# Tuning a helical minibinder against a putative quinol monooxygenase

The starting design is a 92-residue minibinder that rests two of its helices against a putative quinol monooxygenase from Marinifilaceae. All structures and mutation effects described here come from computation, not from experiment.

Target sequence: MKDQKISIVARILVREGEADTVKAELLKLADLSKSDKGCINYDLHQDKENSNLFFVYENWKNPDALQKHVESTHFTEYMKATELATEEFVVNKMIHIA

Starting binder sequence: MDEEIAEYLKKMREAIEKLYEAGEISESQYESFLRAVRDLREAIGDPELFRFHLRFLLTLIKVFVDSDKFPLFLIGKLRRLIRRYIRRRRRQ

Modelled complex:
């Protein structure tokens, strides 16, 4: 099985007028996600020029840890709470090169 | 409508099975994908629940499958079908 570290940047674009609502949900998600088994880091950012744009830089010990995170109650509750407010969700999977 | 959705869900399940057979996803991931497709099929009569499970399936794909390995047009077709379905149900 692959025990490789997984590096991700998630890009979340929010519907106009919904930034404060989604930010609150992302802060809750980030706080809980930092305690997920195998979470190395979970760093939430908001774009300085577009308040509707958020990025999460995440590293996970292995694919199983990430799978459990995606299947967690706090993740699925985040998805339900932000479904109508989220316009784009993009996952960039990354290889560490330097 | 329901039959058309069911046909796309069958194609979805077949695509997932091929990913597993090719070693592109683990057995644990394969089980999660299959569960997600079953949840979609069971939600056909509930458009809001169907949209949630479709979003969850897409999330699994984005996280665990390389973008060139999954026929993403199946997701797009399902989304369009459910939007049409919701519109008709709301008028009735």
């Amino acid at each position: 099985m692959k025990d490789q570290k997984i590096s991700i940047v998630a890009r979340i674009l929010v519907r106009e007028g919904e930034a404060d609502t989604v930010k609150a949900e992302l802060l809750k998600l980030a706080d809980l996600s930092k305690s997920d088994k195998g979470c190395i880091n979970y760093d939430l950012h908001q774009d300085k020029e577009n308040s509707n744009l958020f990025f999460v830089y995440e590293n996970w010990k292995n694919p199983d840890a990430l799978q459990k995170h995606v299947e967690s109650t706090h993740f699925t509750e985040y998805m339900k709470a932000t479904e109508l407010a989220t316009e784009e969700f993009v996952v960039n999977k990354m290889i560490h090169i330097a | 409508m329901d039959e058309e959705i069911a046909e796309y869900l069958k194609k979805m399940r077949e695509a997932i099975e091929k990913l597993y057979e090719a070693g592109e996803i683990s057995e644990s991931q394969y089980e999660s994908f299959l569960r997600a497709v079953r949840d979609l099929r069971e939600a056909i009569g509930d458009p809001e629940l169907f949209r949630f499970h479709l979003r969850f399936l897409l999330t699994l794909i984005k996280v665990f499958v390389d973008s060139d390995k999954f026929p993403l047009f199946l997701i797009g077709k399902l989304r369009r079908l459910i939007r049409r379905y919701i519109r008709r149900r709301r008028r009735q």

Binder helix 3 forms the centre of the interface. Its F52, F56, T59, V63 and F64 cover a largely nonpolar target surface that includes L66, V70, F75, M79 and F89, while its R51 and R55 reach target E83. Near the end of this helix, binder K62 and V65 hydrogen bond to the target strand carrying F89 and K93. Binder helix 2 supplies a polar flank, with S28 and S32 hydrogen bonding to target Q67 and R35 pairing with target E71.

Each round mutates the baseline, meaning the best design so far.

## Round 1: I86→R and R89→A

Swapping in I86→R and R89→A is predicted to give a stronger binder. Neither original residue, both in binder helix 4, keeps a steady contact with the target. The new R86 hydrogen bonds to the backbone of target L84 and T86 and forms a salt bridge with E87, while binder A89 grazes target L84. Because the mutations arrive together, the gain cannot be assigned to either one or to a particular contact. Both enter the baseline.

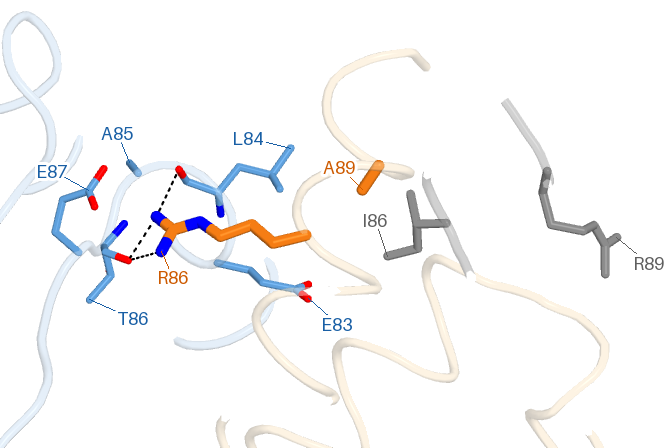
I86→R and R89→A beside target E83 to E87, with the old binder laid onto the new pose, old side chains gray, new ones orange and target residues blue. The close-ups each come from a single predicted structure, whose polar contacts are dashed; the description keeps to bonds found in a majority of the models.

## Round 2: R86→S and A89→S

The computed binding call for R86→S with A89→S is essentially no change. Serine at binder position 86 gives up the arginine's hydrogen bonds and salt bridge, and S89 brushes target L84 much as alanine does. Those polar contacts seem to be worth little here, perhaps because water serves the same groups nearly as well. The baseline keeps R86 and A89.

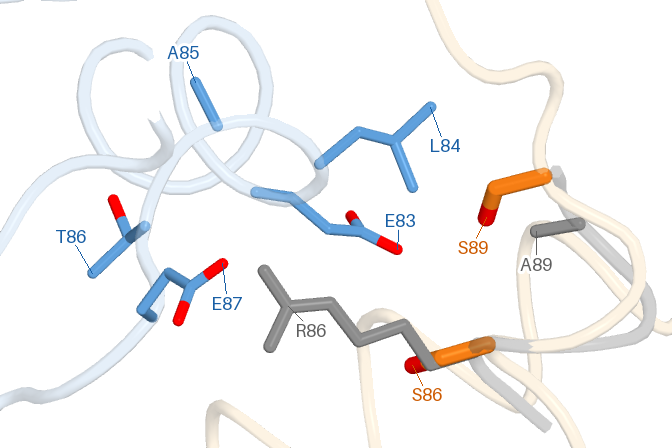
R86→S and A89→S, shown with target E83 to E87.

## Round 3: F56→Y

Consider F56→Y, which is predicted to help binding. In the baseline, this helix 3 phenylalanine lies against target V70 and M79. Tyrosine stays against M79, also meets T76, and hydrogen bonds to the backbone of V70. The likely advantage is that its hydroxyl adds a polar anchor while the aromatic ring still fills the space. Y56 is carried forward.

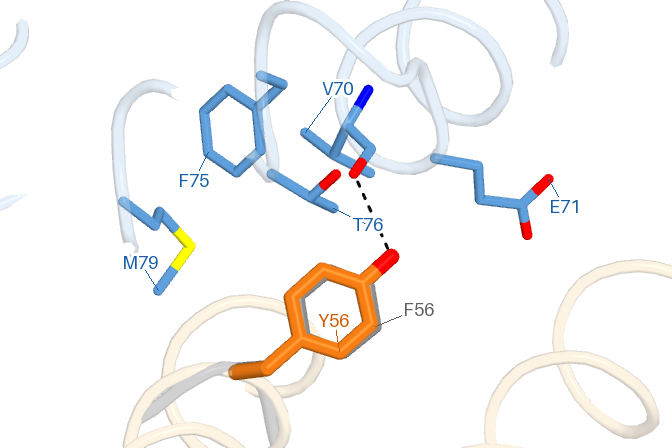
F56→Y among target V70, E71, F75, T76 and M79.

## Round 4: Y56→V

For Y56→V, the model returns greatly impaired binding. Valine retains neither the hydrogen bond to target V70 nor the packing against T76 and M79. A few contacts appear elsewhere without making up the loss. Being hydrophobic is apparently not enough at this position, where the side chain must also reach the target helices. The tyrosine stays.

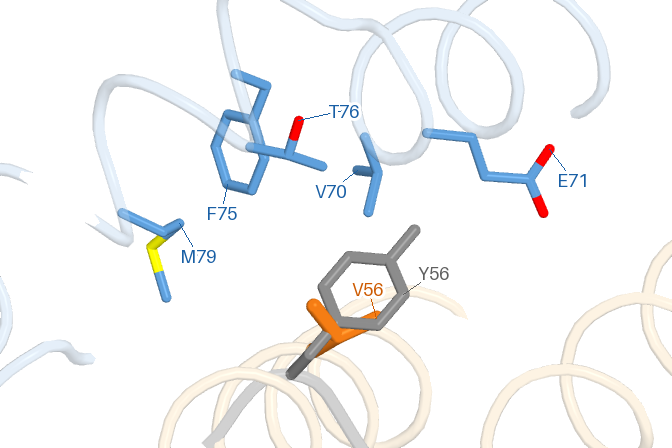
Y56→V, with target V70, T76, M79 and their neighbours.

## Round 5: D66→P

Relative to the baseline, D66→P makes the predicted interaction weaker. Both aspartate and proline in this binder loop only skim target K93, so direct contacts do not explain the result. Proline restricts the backbone and lacks an amide hydrogen, which may disfavor the loop shape beside binder V65. The mutation is dropped.

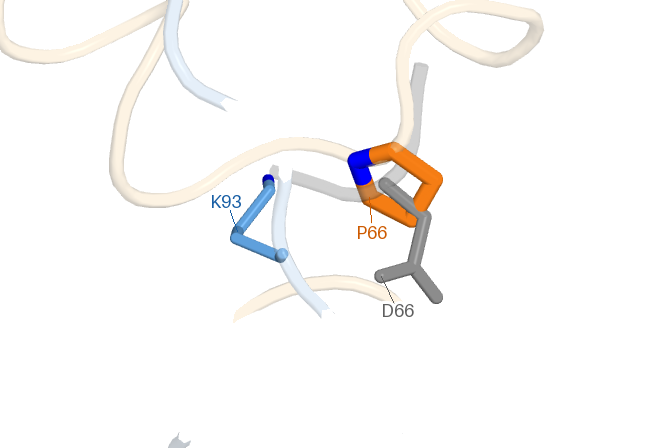
D66→P next to target K93.

## Round 6: R51→N and F52→H

Introducing R51→N and F52→H is expected to leave a much weaker binder. In helix 3, asparagine loses the arginine's salt bridge to target E83. Histidine touches target K80 and hydrogen bonds to E83, but gives up the phenylalanine's packing against T76 and M79. Binder R55 also loses hold of target M79. Lost charge pairing and lost nonpolar cover may both contribute, and neither mutation is kept.

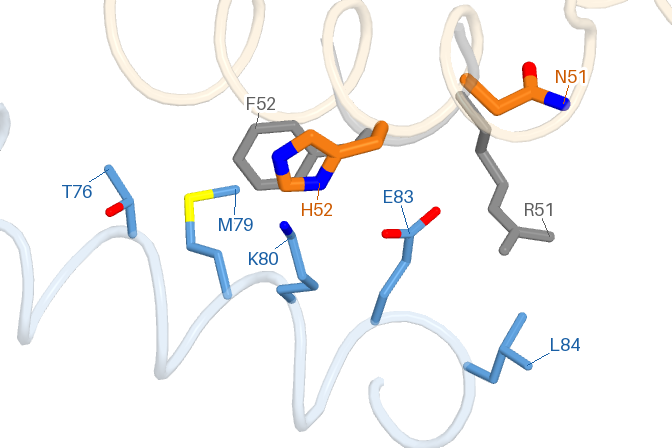
R51→N and F52→H opposite target T76, M79, K80, E83 and L84.

## Round 7: R35→F and R90→N

The predicted binding call for R35→F with R90→N is a loss. Phenylalanine in binder helix 2 cannot replace the salt bridge to target E71 and finds no lasting partner. In helix 4, asparagine removes a positive charge from the vicinity of target R15, which might be expected to help. The broken salt bridge is a plausible cause, although the pair does not isolate it. The baseline stands.

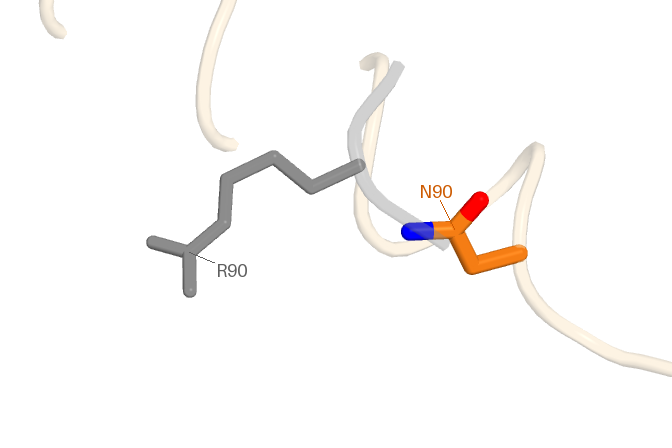
R90→N, with the old binder laid onto the new pose and no target residue near enough to draw.

## Round 8: F52→V and V65→N

Take F52→V together with V65→N: the pair hurts modelled binding. Valine at binder position 52 touches target K80 and E83 but no longer covers T76 and M79. In the binder loop, N65 loses the backbone hydrogen bond to target K93, and nearby K62 loses its bond to target F89. Either the thinner packing or the looser attachment to the strand could be responsible. Both mutations are set aside.

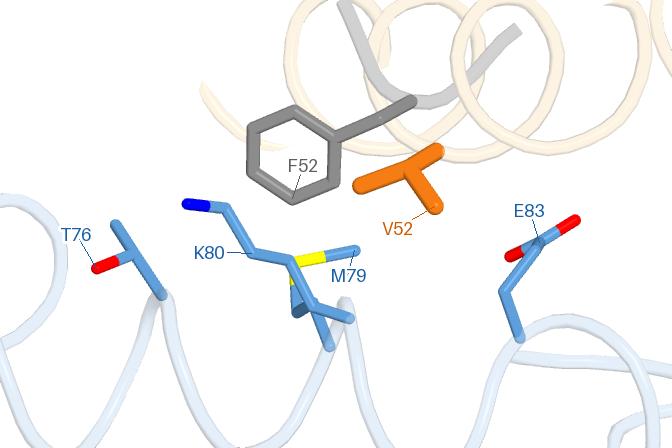
F52→V facing target T76, M79, K80 and E83.

## Round 9: D66→W

The model's output for D66→W is severely impaired binding. Tryptophan lies against target I6 and K93, whereas aspartate hardly reaches K93. However, the backbone hydrogen bond from binder V63 to target K93 disappears. The bulky ring may disturb the loop and the adjoining helix end, so that extra contact comes at the expense of fit. D66 remains.

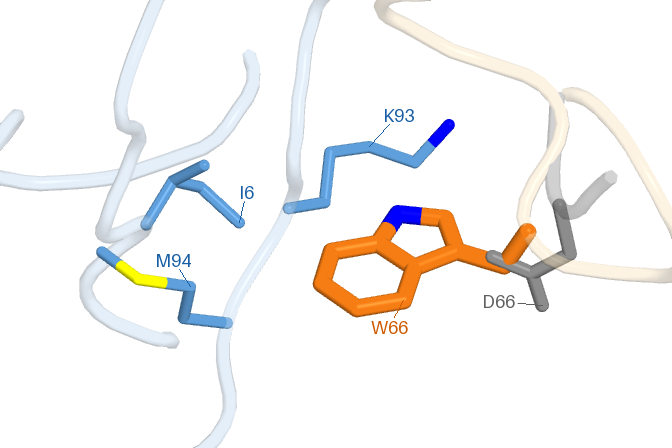
D66→W with target I6, K93 and M94.

## Round 10: E24→K and F52→S

Compared with the baseline, E24→K and F52→S make the computed interaction far weaker. Binder loop position 24 has no persistent target contact with either charge. Serine at position 52 meets only target E83, abandoning T76, M79 and K80, and the salt bridge from binder R35 to target E71 also goes. Loss of the ring is the likelier cause, in line with rounds 6 and 8, though each includes a second mutation. The pair is discarded.

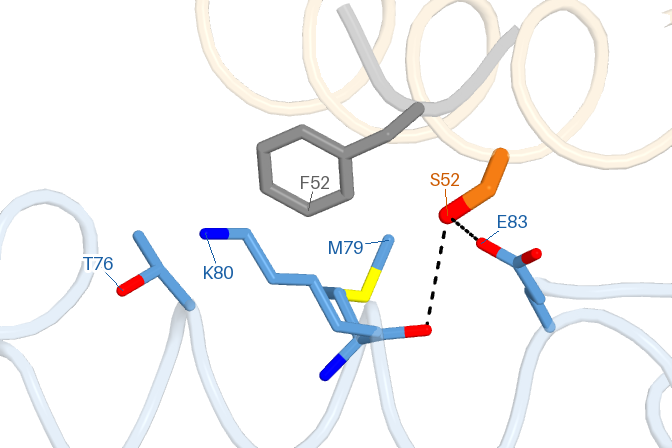
F52→S beside target T76, M79, K80 and E83.

## Round 11: S28→D and R35→Q

Swapping in S28→D and R35→Q is predicted to leave a far weaker binder. Aspartate preserves the backbone hydrogen bond to target Q67 but loses the serine's side-chain bond, and it places a negative charge near target D64. Glutamine gives up the salt bridge to target E71. Together they make binder helix 2 more negative, which probably suits this acidic patch poorly. Neither is retained.

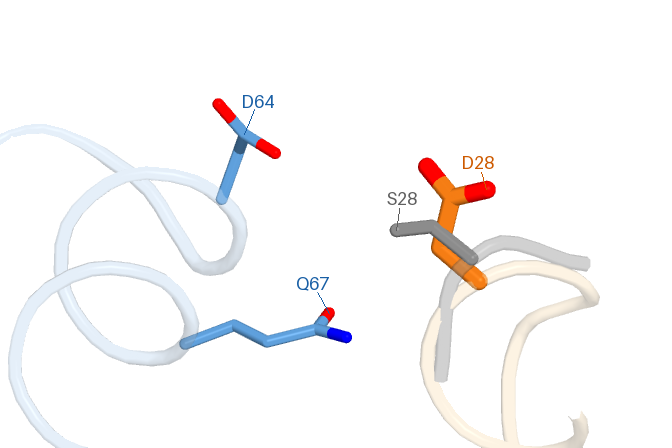
S28→D near target D64 and Q67.

## Round 12: V63→F

For V63→F, the modelled binding call is little or no change. Valine at the end of binder helix 3 contacts target L66 and V70, and phenylalanine extends this to I8, F75, F89 and V91. It also forfeits the backbone hydrogen bond to target K93. The site appears to have room for a ring, but the added packing may be offset by the adjustments needed to fit it. The baseline keeps valine.

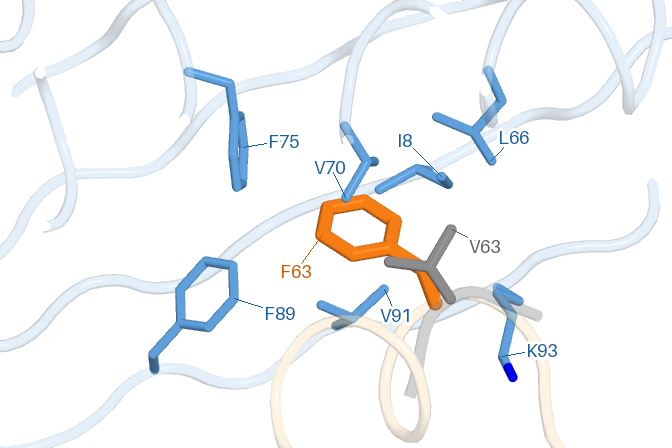
V63→F among target I8, L66, V70, F75, F89, V91 and K93.

## Round 13: R86→A

Now consider R86→A, which leaves predicted binding about the same. Alanine cannot make the arginine's hydrogen bonds to the backbone of target L84 and T86. This single mutation supports the inference from round 2 that these bonds add little in the current design. With no gain from the change, R86 stays.

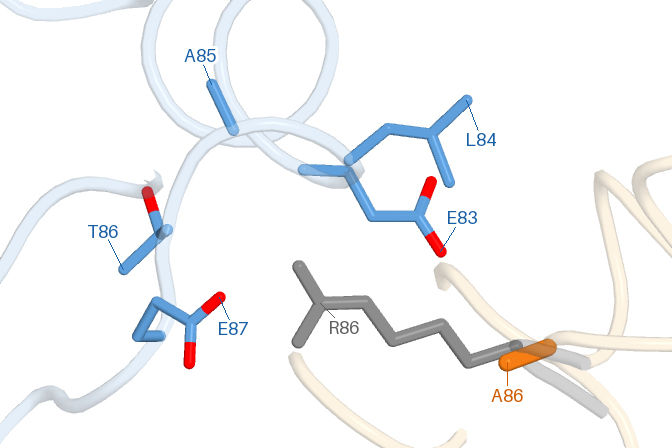
R86→A alongside target E83 to E87.

## Round 14: L60→P

The model reports sharply impaired binding for L60→P. Leucine makes only glancing contact with target V70, yet with proline the binder cannot be placed on the target with confidence. Position 60 lies within helix 3, where proline would break the backbone hydrogen bonding and probably distort the main binding helix. Leucine is retained.

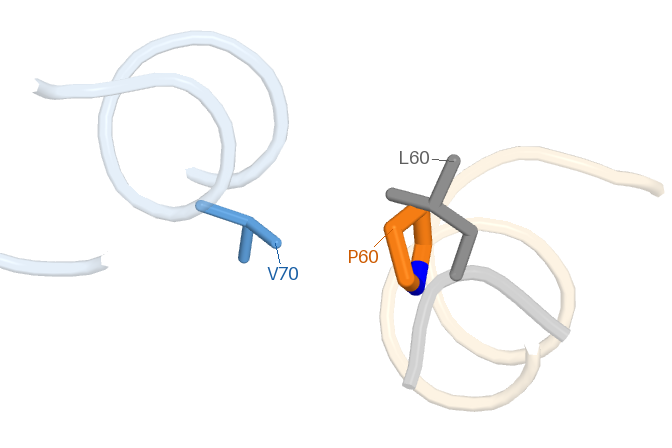
L60→P next to target V70.

## Round 15: R51→K

Relative to the baseline, R51→K weakens the predicted interaction. Arginine lies against target E83 and forms a salt bridge with it, whereas lysine scarcely makes contact. Since the charge is conserved, the difference probably reflects arginine's longer reach and its flat guanidinium group, which can donate several hydrogen bonds to a carboxylate. R51 stays.

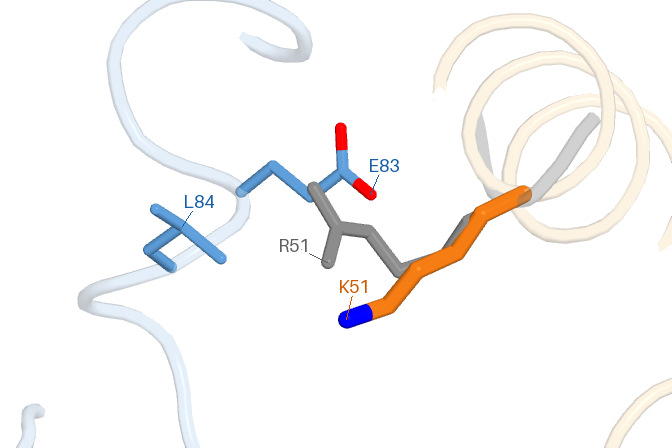
R51→K with target E83 and L84.

## Round 16: R55→S and S67→D

Introducing R55→S and S67→D is expected to give a stronger binder. In helix 3, serine trades the arginine's contacts with target M79 and salt bridge to E83 for a hydrogen bond to E83. Binder loop residue 67, previously without a steady contact, now grazes target K93.

Meanwhile, binder R86 gains a salt bridge to target E83, a hydrogen bond to its backbone, and packing against L84. The smaller residue at position 55 may make room for helix 4 to engage, although a contribution from binder D67 cannot be excluded. Both mutations join the baseline.

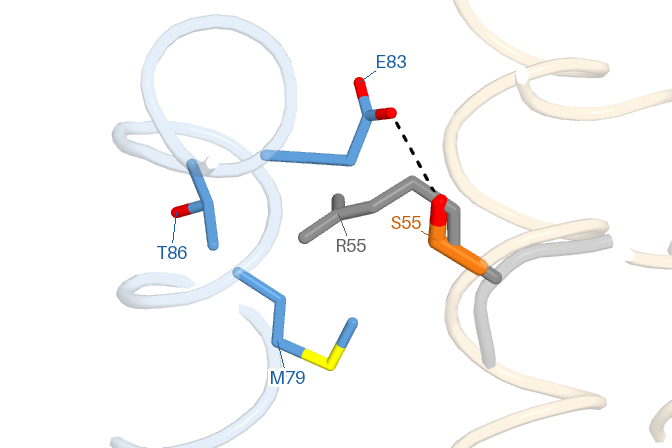
R55→S beside target M79, E83 and T86.

## Round 17: S28→N and R90→D

The computed binding call for S28→N with R90→D is a loss. Asparagine drops both of the serine's hydrogen bonds to target Q67. In this baseline, binder R90 lies against target R15 and L84, bonds to the L84 backbone and pairs with E87. Aspartate removes the like-charge approach to R15 but keeps none of these contacts. Both flanks of the interface lose attachments, so their shares cannot be separated. The baseline is unchanged.

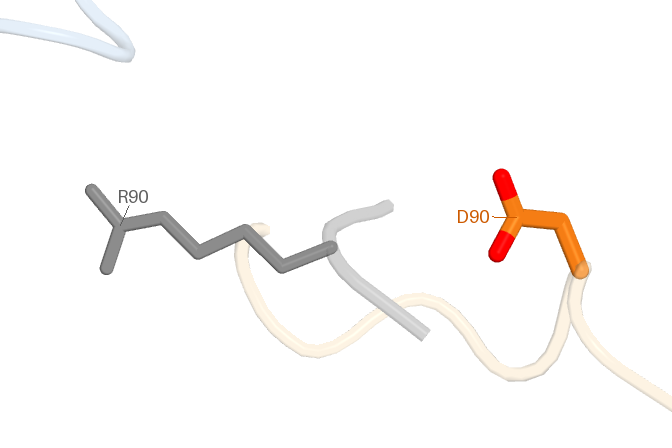
R90→D, with the old binder laid onto the new pose and no target residue within drawing range.

## The final design: R55→S, F56→Y, S67→D, I86→R and R89→A

The best design overall emerges from round 16 and includes the mutations from rounds 1 and 3. It is predicted to bind far better than the starting design, and its interface is modelled with confidence.

Final binder sequence: MDEEIAEYLKKMREAIEKLYEAGEISESQYESFLRAVRDLREAIGDPELFRFHLSYLLTLIKVFVDDDKFPLFLIGKLRRLIRRYRRRARRQ

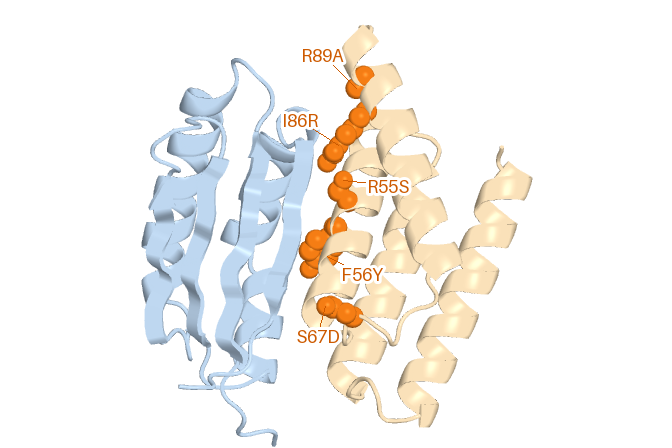
The whole final complex, with the target pale blue, the binder pale orange and side chains that differ from the start as orange spheres.

## What this target wants from a binder

The predictions favor an intact helix 3 covering target L66, V70, F75, T76 and M79. Binder position 56 does best with tyrosine, which combines a ring with a hydrogen bond donor. Position 52 appears to prefer phenylalanine, on the evidence of paired mutations, and position 63 accepts valine or phenylalanine.

Around this core, the favored contacts are polar. Binder position 51 prefers arginine to lysine opposite target E83. Paired mutations also support binder S28 against target Q67, binder R35 against target E71, and possibly binder R90 near target L84 and E87. Binder S55 and D67 are favored as a pair, while R86 is dispensable before that pair arrives and untested afterwards.

The predictions argue against proline within helix 3, proline or tryptophan at binder position 66, small side chains at 52 or 56, and a more negative helix 2 facing target D64 and E71.